Engineer: The target is a 5-carboxymethyl-2-hydroxymuconate isomerase from Nitrospirota, possibly just one domain of it.

Target sequence: MPHVVIESTGELQAVYQAFAPMLQRTEGEIVKVQECYLAKSGREALLDAVVIEQGTARSFFIQLKRHETTITVRLLPATDPEKTPAVKKAMALVAGLIRKVYPASRYGKTNLQEYLESPVSM

Starting nanobody: QVQLVESGGGLVQAGDSLRLSCAASGRTSSILLMAWFRQAPGKEREFVAAISTDDDTTYYADSVRGRFTISKDNAKNTVNLRMNSLKSEDTAIYYCAALGARGSGRVSNSSIYNYWGQGTQVTVSS

Modelled complex:
């Protein structure tokens, strides 16, 4: 299952406050993260994502969970999209937002390494 | 919310060209796809063409490929369908549709579209 662990003690409130719609496009592919919903506890957020690729739209939620020393980025099981490169790119955009909000944070355990390689000049 | 208004329908002769327009208003920044569907009397609604509003990626039904062109005018928040070499089987009510919320499925599947116009009649006589 696609996932990113981010080593940070930061709160999700700051990620929510910094959120603006994110769009990445390449030929024949659209990746958009269009809304962020913060749970009342402040320990979970959902990001509303849509990808369009090869004539198919996929809507899903990316789930953030805050733990004591980490923030985890995962696909919400209830929306369970096909794990395409476009879906993984959407997750990478969200991980990049967290790193932008918390620049001292570091990527921890992940299976999306190839999608996380260029945070500086993007 | 998003409102869609079609225009440009009418009566034409076989072989003629016609341009349909779909004007979008309201929360248009949320729109990812705009599409045309059509429905002839006694038939199921069918996909015609779609365009991604964030780039120029286009999709066409096989029955119209090469004859119809979908395009967008970002300055006016409009999507156009230029229909060339019209045939009697193109006679239908043409509906504009938009994906501007959540939807999963093929772009040709009418069920993914959240917003619909009222339709404009195109009649092709021979």

How does the nanobody sit?

Analyst: The structures are models, so every effect on binding is a prediction, not a measurement. Numbering is sequential along each chain. CDR3 runs along the target's Gly55 to Ser59, hydrogen bonding through its backbone, while its Arg102 forms a salt bridge with target Asp48. In CDR1, Leu32 and Leu33 cover target Lys32, Val50 and Ile52. CDR2 reaches target Leu23, Arg25, Ile30 and Gly55.

Engineer: What do R102L and G105N do?

Analyst: The modelled interface deteriorates sharply, leaving no reliable pose. Binder Arg102 pairs with target Asp48 and lies against Ser59 and Phe61, while binder Gly105 bonds backbone to backbone with target Ala57. Leucine cannot supply the charge, and asparagine may crowd the backbone pairing. Either could be responsible.

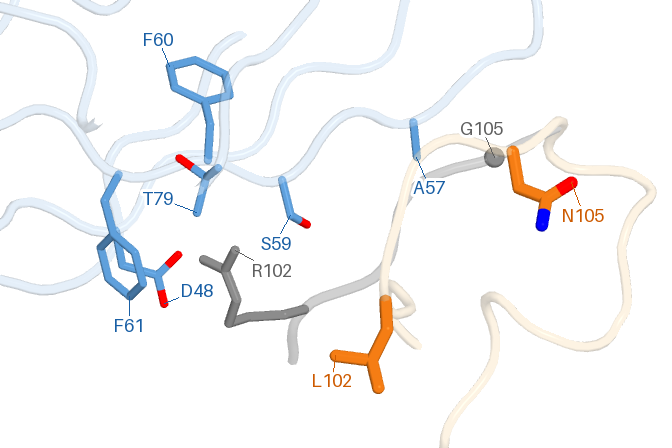
R102L and G105N overlaid on the earlier pose near target Asp48, Ala57, Ser59 and Phe61, with old side chains gray, new ones orange and target residues blue. In every panel, a dashed line is a polar contact in that particular model; only those that persist from model to model count as bonds in the text.

Engineer: And D54E with S104N?

Analyst: Predicted affinity increases, making this the best design so far. Binder Glu54 keeps aspartate's contact with target Leu23 and its backbone bond to Arg25, then adds a salt bridge to Arg25 and packing against Ile30. Binder Asn104 bonds to the target's Ser59 backbone just as serine does. Glutamate's longer reach is a plausible explanation, though the mutations come together.

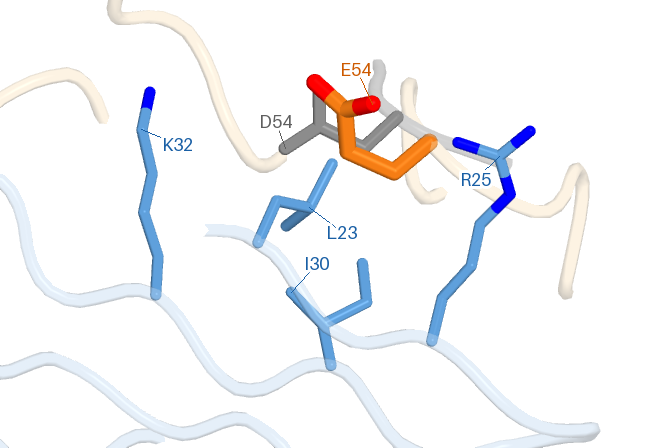
D54E beside target Leu23, Arg25, Ile30 and Lys32.

Engineer: Building on that, what about S52P and Y59L?

Analyst: This variant is predicted to bind more weakly. Binder Pro52 sits more closely against target Ile30 than serine does, but binder Leu59 only grazes target Gly55, where tyrosine rests. A flat ring may cover a glycine better, and proline could also strain CDR2.

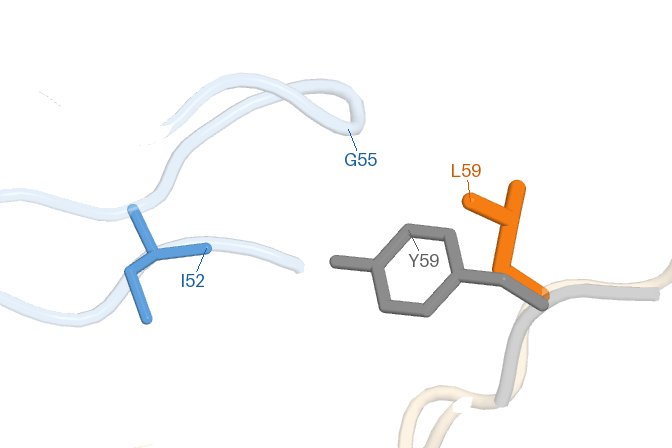
Y59L near target Ile52 and Gly55.

Engineer: How do L32F and G105S fare?

Analyst: The variant is far less likely to bind, by the model, and finds no dependable placement. Binder Leu32 nestles against target Lys32, Val50 and Ile52, where phenylalanine may be too bulky. Serine also adds a side chain where binder Gly105 pairs with target Ala57, so the cause is unresolved.

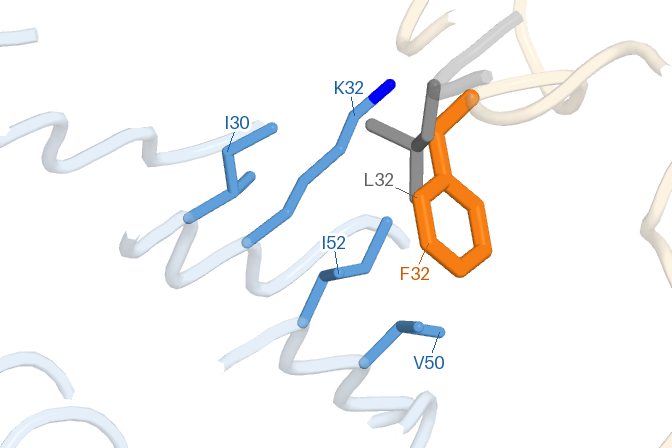
L32F among target Ile30, Lys32, Val50 and Ile52.

Engineer: What happens with S29N and G103H?

Analyst: Predicted affinity is much lower, and the pose becomes uncertain. Binder Ser29 and Gly103 use their backbones to bond to target Lys32 and Ser59, respectively. Those bonds need a close approach, which larger side chains, particularly a histidine ring, could obstruct.

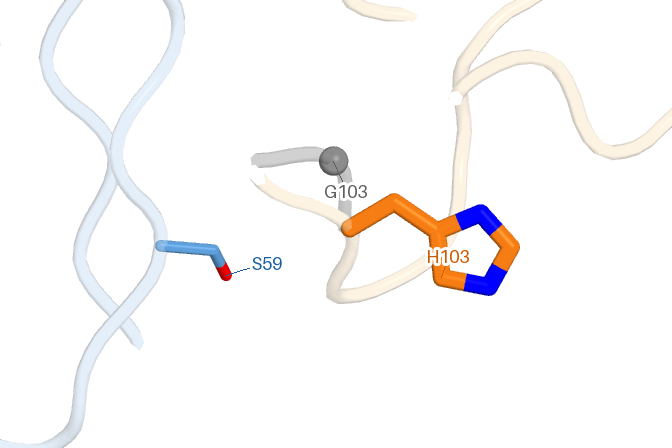
G103H next to target Ser59.

Engineer: Suppose the mutations are L33V and R102I?

Analyst: The modelled interface deteriorates severely, with no trustworthy pose. Valine shortens binder Leu33, which leans on target Ile52, and isoleucine removes the charge facing target Asp48. Both hydrophobic replacements of Arg102 accompany a collapse, suggesting that its salt bridge matters, although neither appears alone.

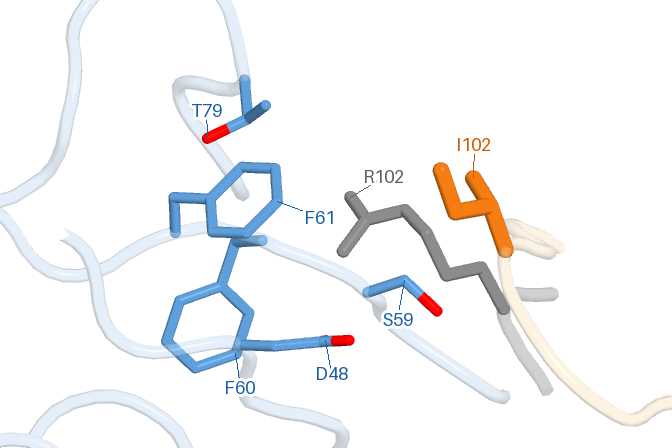
R102I near target Asp48, Ser59 and Phe61.

Engineer: What about L32V with N104G?

Analyst: Predicted affinity decreases steeply, and no convincing pose emerges. Valine may fall short of the target's Lys32, Val50 and Ile52, which binder Leu32 reaches. Glycine at binder position 104 removes the side chain that bonds to the target's Ser59 backbone and may loosen the loop.

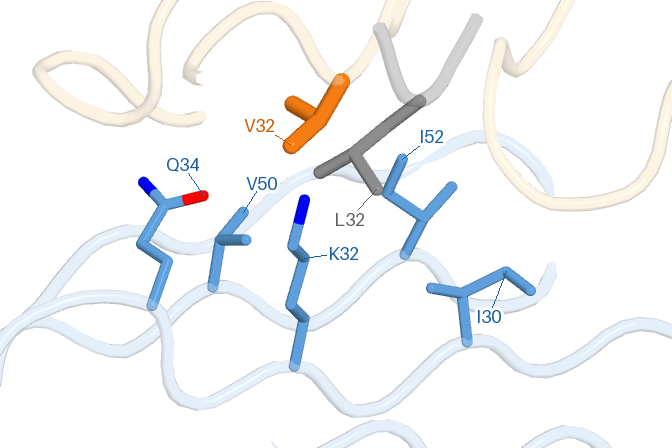
L32V facing target Lys32, Val50 and Ile52.

Engineer: And D55T plus R106P?

Analyst: The modelled interface improves, and this becomes the best design so far. Binder Asp55 bonds to the target's Gly28 backbone and contacts Ile30, whereas threonine packs against both Arg25 and Ile30. Binder Arg106 bonds to target Gln54 and Thr56 and rests on Gly55, yet proline only brushes Gly55 and Thr56. Those arginine bonds therefore seem dispensable. Threonine's methyl group may suit its new neighbours, or proline may stiffen CDR3 usefully.

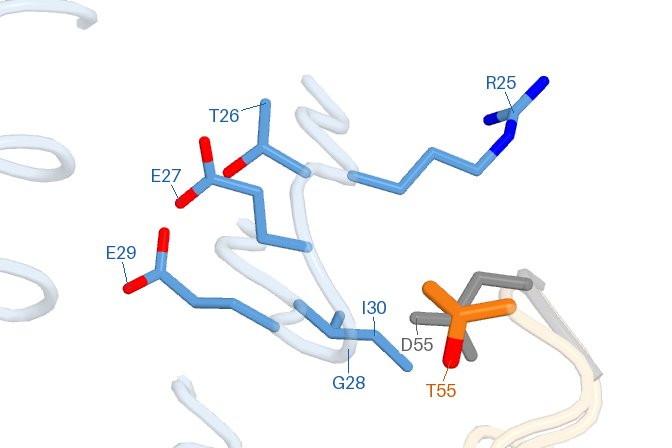
D55T beside target Arg25, Gly28 and Ile30.

Engineer: From there, what do E54D and T55D give?

Analyst: Predicted affinity is lower with both starting aspartates restored. In the best design so far, binder Glu54 lies against target Leu23 and Ile30, and binder Thr55 against Arg25 and Ile30. Asp54 instead contacts Arg25 and forms a salt bridge with it, while Asp55 merely skims target Thr26, Gly28 and Glu29. The lost hydrophobic packing apparently outweighs that charge pair.

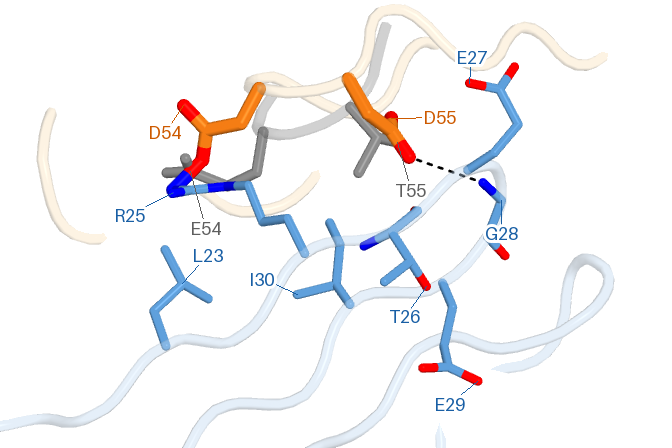
E54D and T55D near target Leu23, Arg25, Glu29 and Ile30.

Engineer: How does G103A with S111G compare?

Analyst: It is less likely to bind, by the model. Binder Ala103 retains glycine's backbone bonds to target Ser59, and binder position 111 has no lasting target contact either way. However, binder Ala101 loses its backbone bond to target Gln34, hinting at a shift in CDR3 that either mutation could cause.

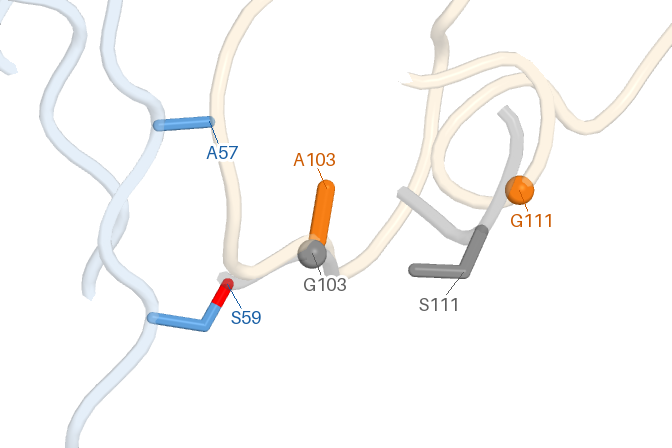
G103A and S111G, with target Ala57 and Ser59.

Engineer: What if G103A comes with A101P?

Analyst: Predicted affinity decreases. Binder Ala103 again holds target Ser59, but Pro101 gives up alanine's bond to target Gln34 and only grazes Gln34, Asp48 and Ser59. Binder Arg102 also lifts off target Ser59 and Phe61. Proline has no backbone NH and restricts the chain, which may displace its neighbour.

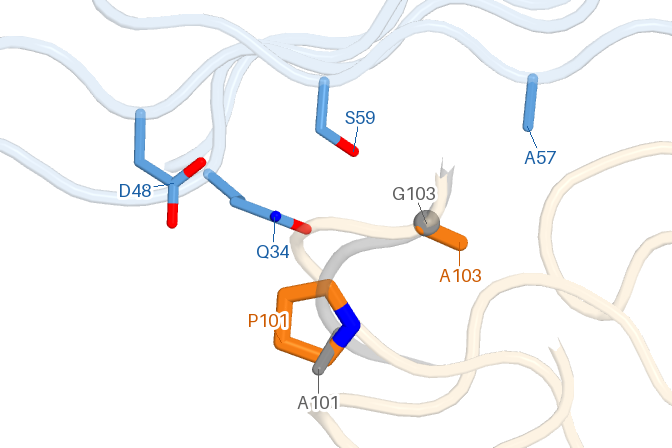
A101P and G103A near target Gln34, Asp48 and Ser59.

Engineer: And A101P with S108T?

Analyst: That variant is predicted to bind much more weakly. Binder Pro101 trades the bond to target Gln34 for packing there and a backbone bond to Ser59, while binder Arg102 and Gly103 lose their hold on Ser59. Binder position 108 makes no stable contact before or after. New contacts, from binder Glu54 to target Lys32 and binder Asn104 to target Arg58, do not compensate. Both Pro101 variants thus disturb CDR3's seating.

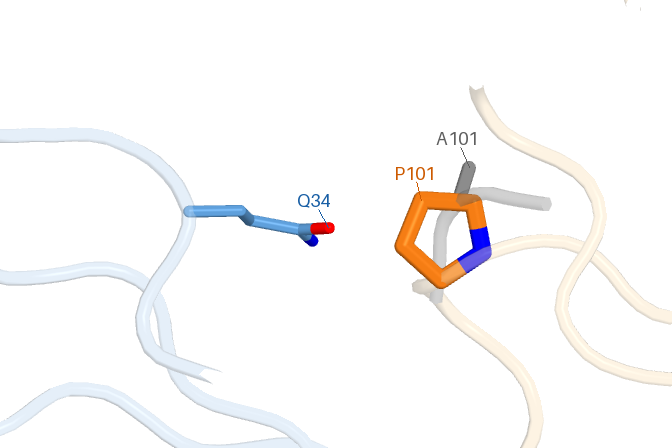
A101P beside target Gln34.

Engineer: What comes of G103S and N104S?

Analyst: The modelled interface deteriorates greatly. Binder Ser103 loses glycine's backbone bonds to target Ser59, only brushing Ala57 to Ser59, and binder Ala101 lets go of target Gln34. Ser104 preserves asparagine's bond to the Ser59 backbone and is present in the starting design, so position 103 is the likelier cause.

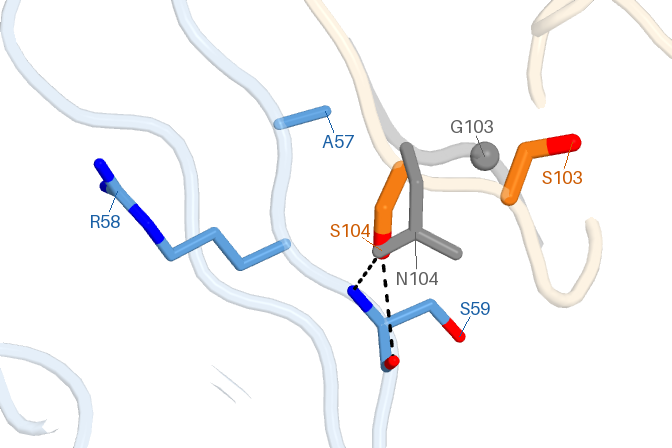
G103S and N104S along target Ala57, Arg58 and Ser59.

Engineer: What about S52L and T57K?

Analyst: This variant is predicted to bind more tightly and becomes the best design so far. Binder Ser52 hardly reaches target Ile30, whereas leucine packs against target Glu29, Ile30 and Ile52. Binder Lys57 skims target Gly28, as threonine does, and also Glu29. Covering the isoleucines probably matters more, though lysine's charge near Glu29 could contribute.

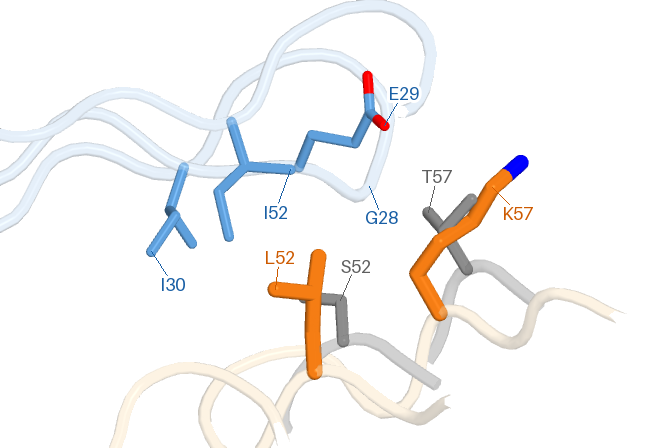
S52L and T57K near target Gly28, Glu29, Ile30 and Ile52.

Engineer: And T28I with G103A on top of that?

Analyst: Predicted affinity is essentially unchanged, so neither is kept. Binder position 28 has no persistent target contact as threonine or isoleucine, and Ala103 preserves the backbone bonds to target Ser59. Alanine can apparently fit there, so the earlier losses with G103A may owe more to the accompanying mutations.

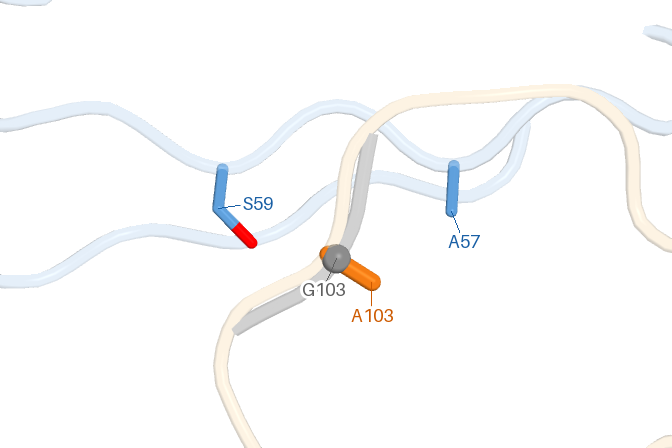
G103A beside target Ala57 and Ser59.

Engineer: Which design is best overall?

Analyst: The one carrying S52L, D54E, D55T, T57K, S104N and R106P. Its predicted affinity is much higher than the starting design's, with moderate confidence in the modelled interface.

Final nanobody: QVQLVESGGGLVQAGDSLRLSCAASGRTSSILLMAWFRQAPGKEREFVAAILTETDKTYYADSVRGRFTISKDNAKNTVNLRMNSLKSEDTAIYYCAALGARGNGPVSNSSIYNYWGQGTQVTVSS

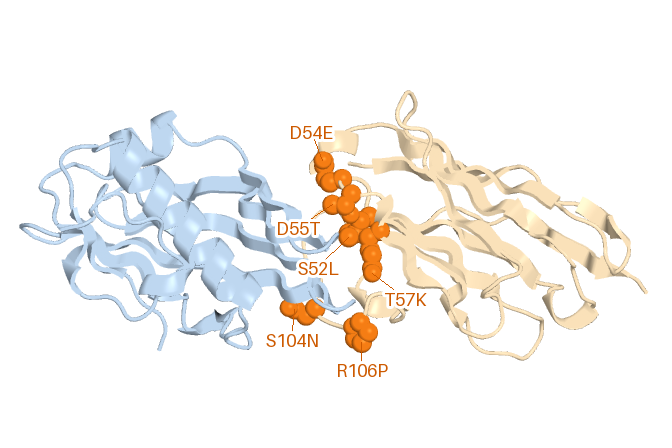
The final complex, with the target pale blue, the binder pale orange and side chains that differ from the start as orange spheres.

Engineer: So what does this target want from a binder?

Analyst: The predictions favor a CDR3 backbone lying closely along target Gly55 to Ser59. On the binder, that means glycine or at most alanine at 103, Gly105 facing target Ala57, and Val107 against target Gly55. They also favor Ala101 bonding to target Gln34, Arg102 pairing with target Asp48, and a small polar side chain at 104 for the target's Ser59 backbone.

In CDR1, they favor retaining Leu32 and Leu33. In CDR2, they favor Leu52 over the target's Ile30 and Ile52, Glu54 and Thr55 around its Leu23 and Arg25, and Tyr59 against its Gly55.

They disfavor proline at binder position 101, larger residues at 103 or 105, hydrophobic replacements for Arg102, resizing Leu32, and aspartates together at 54 and 55. Because the mutations come in pairs, each single-position preference remains an inference.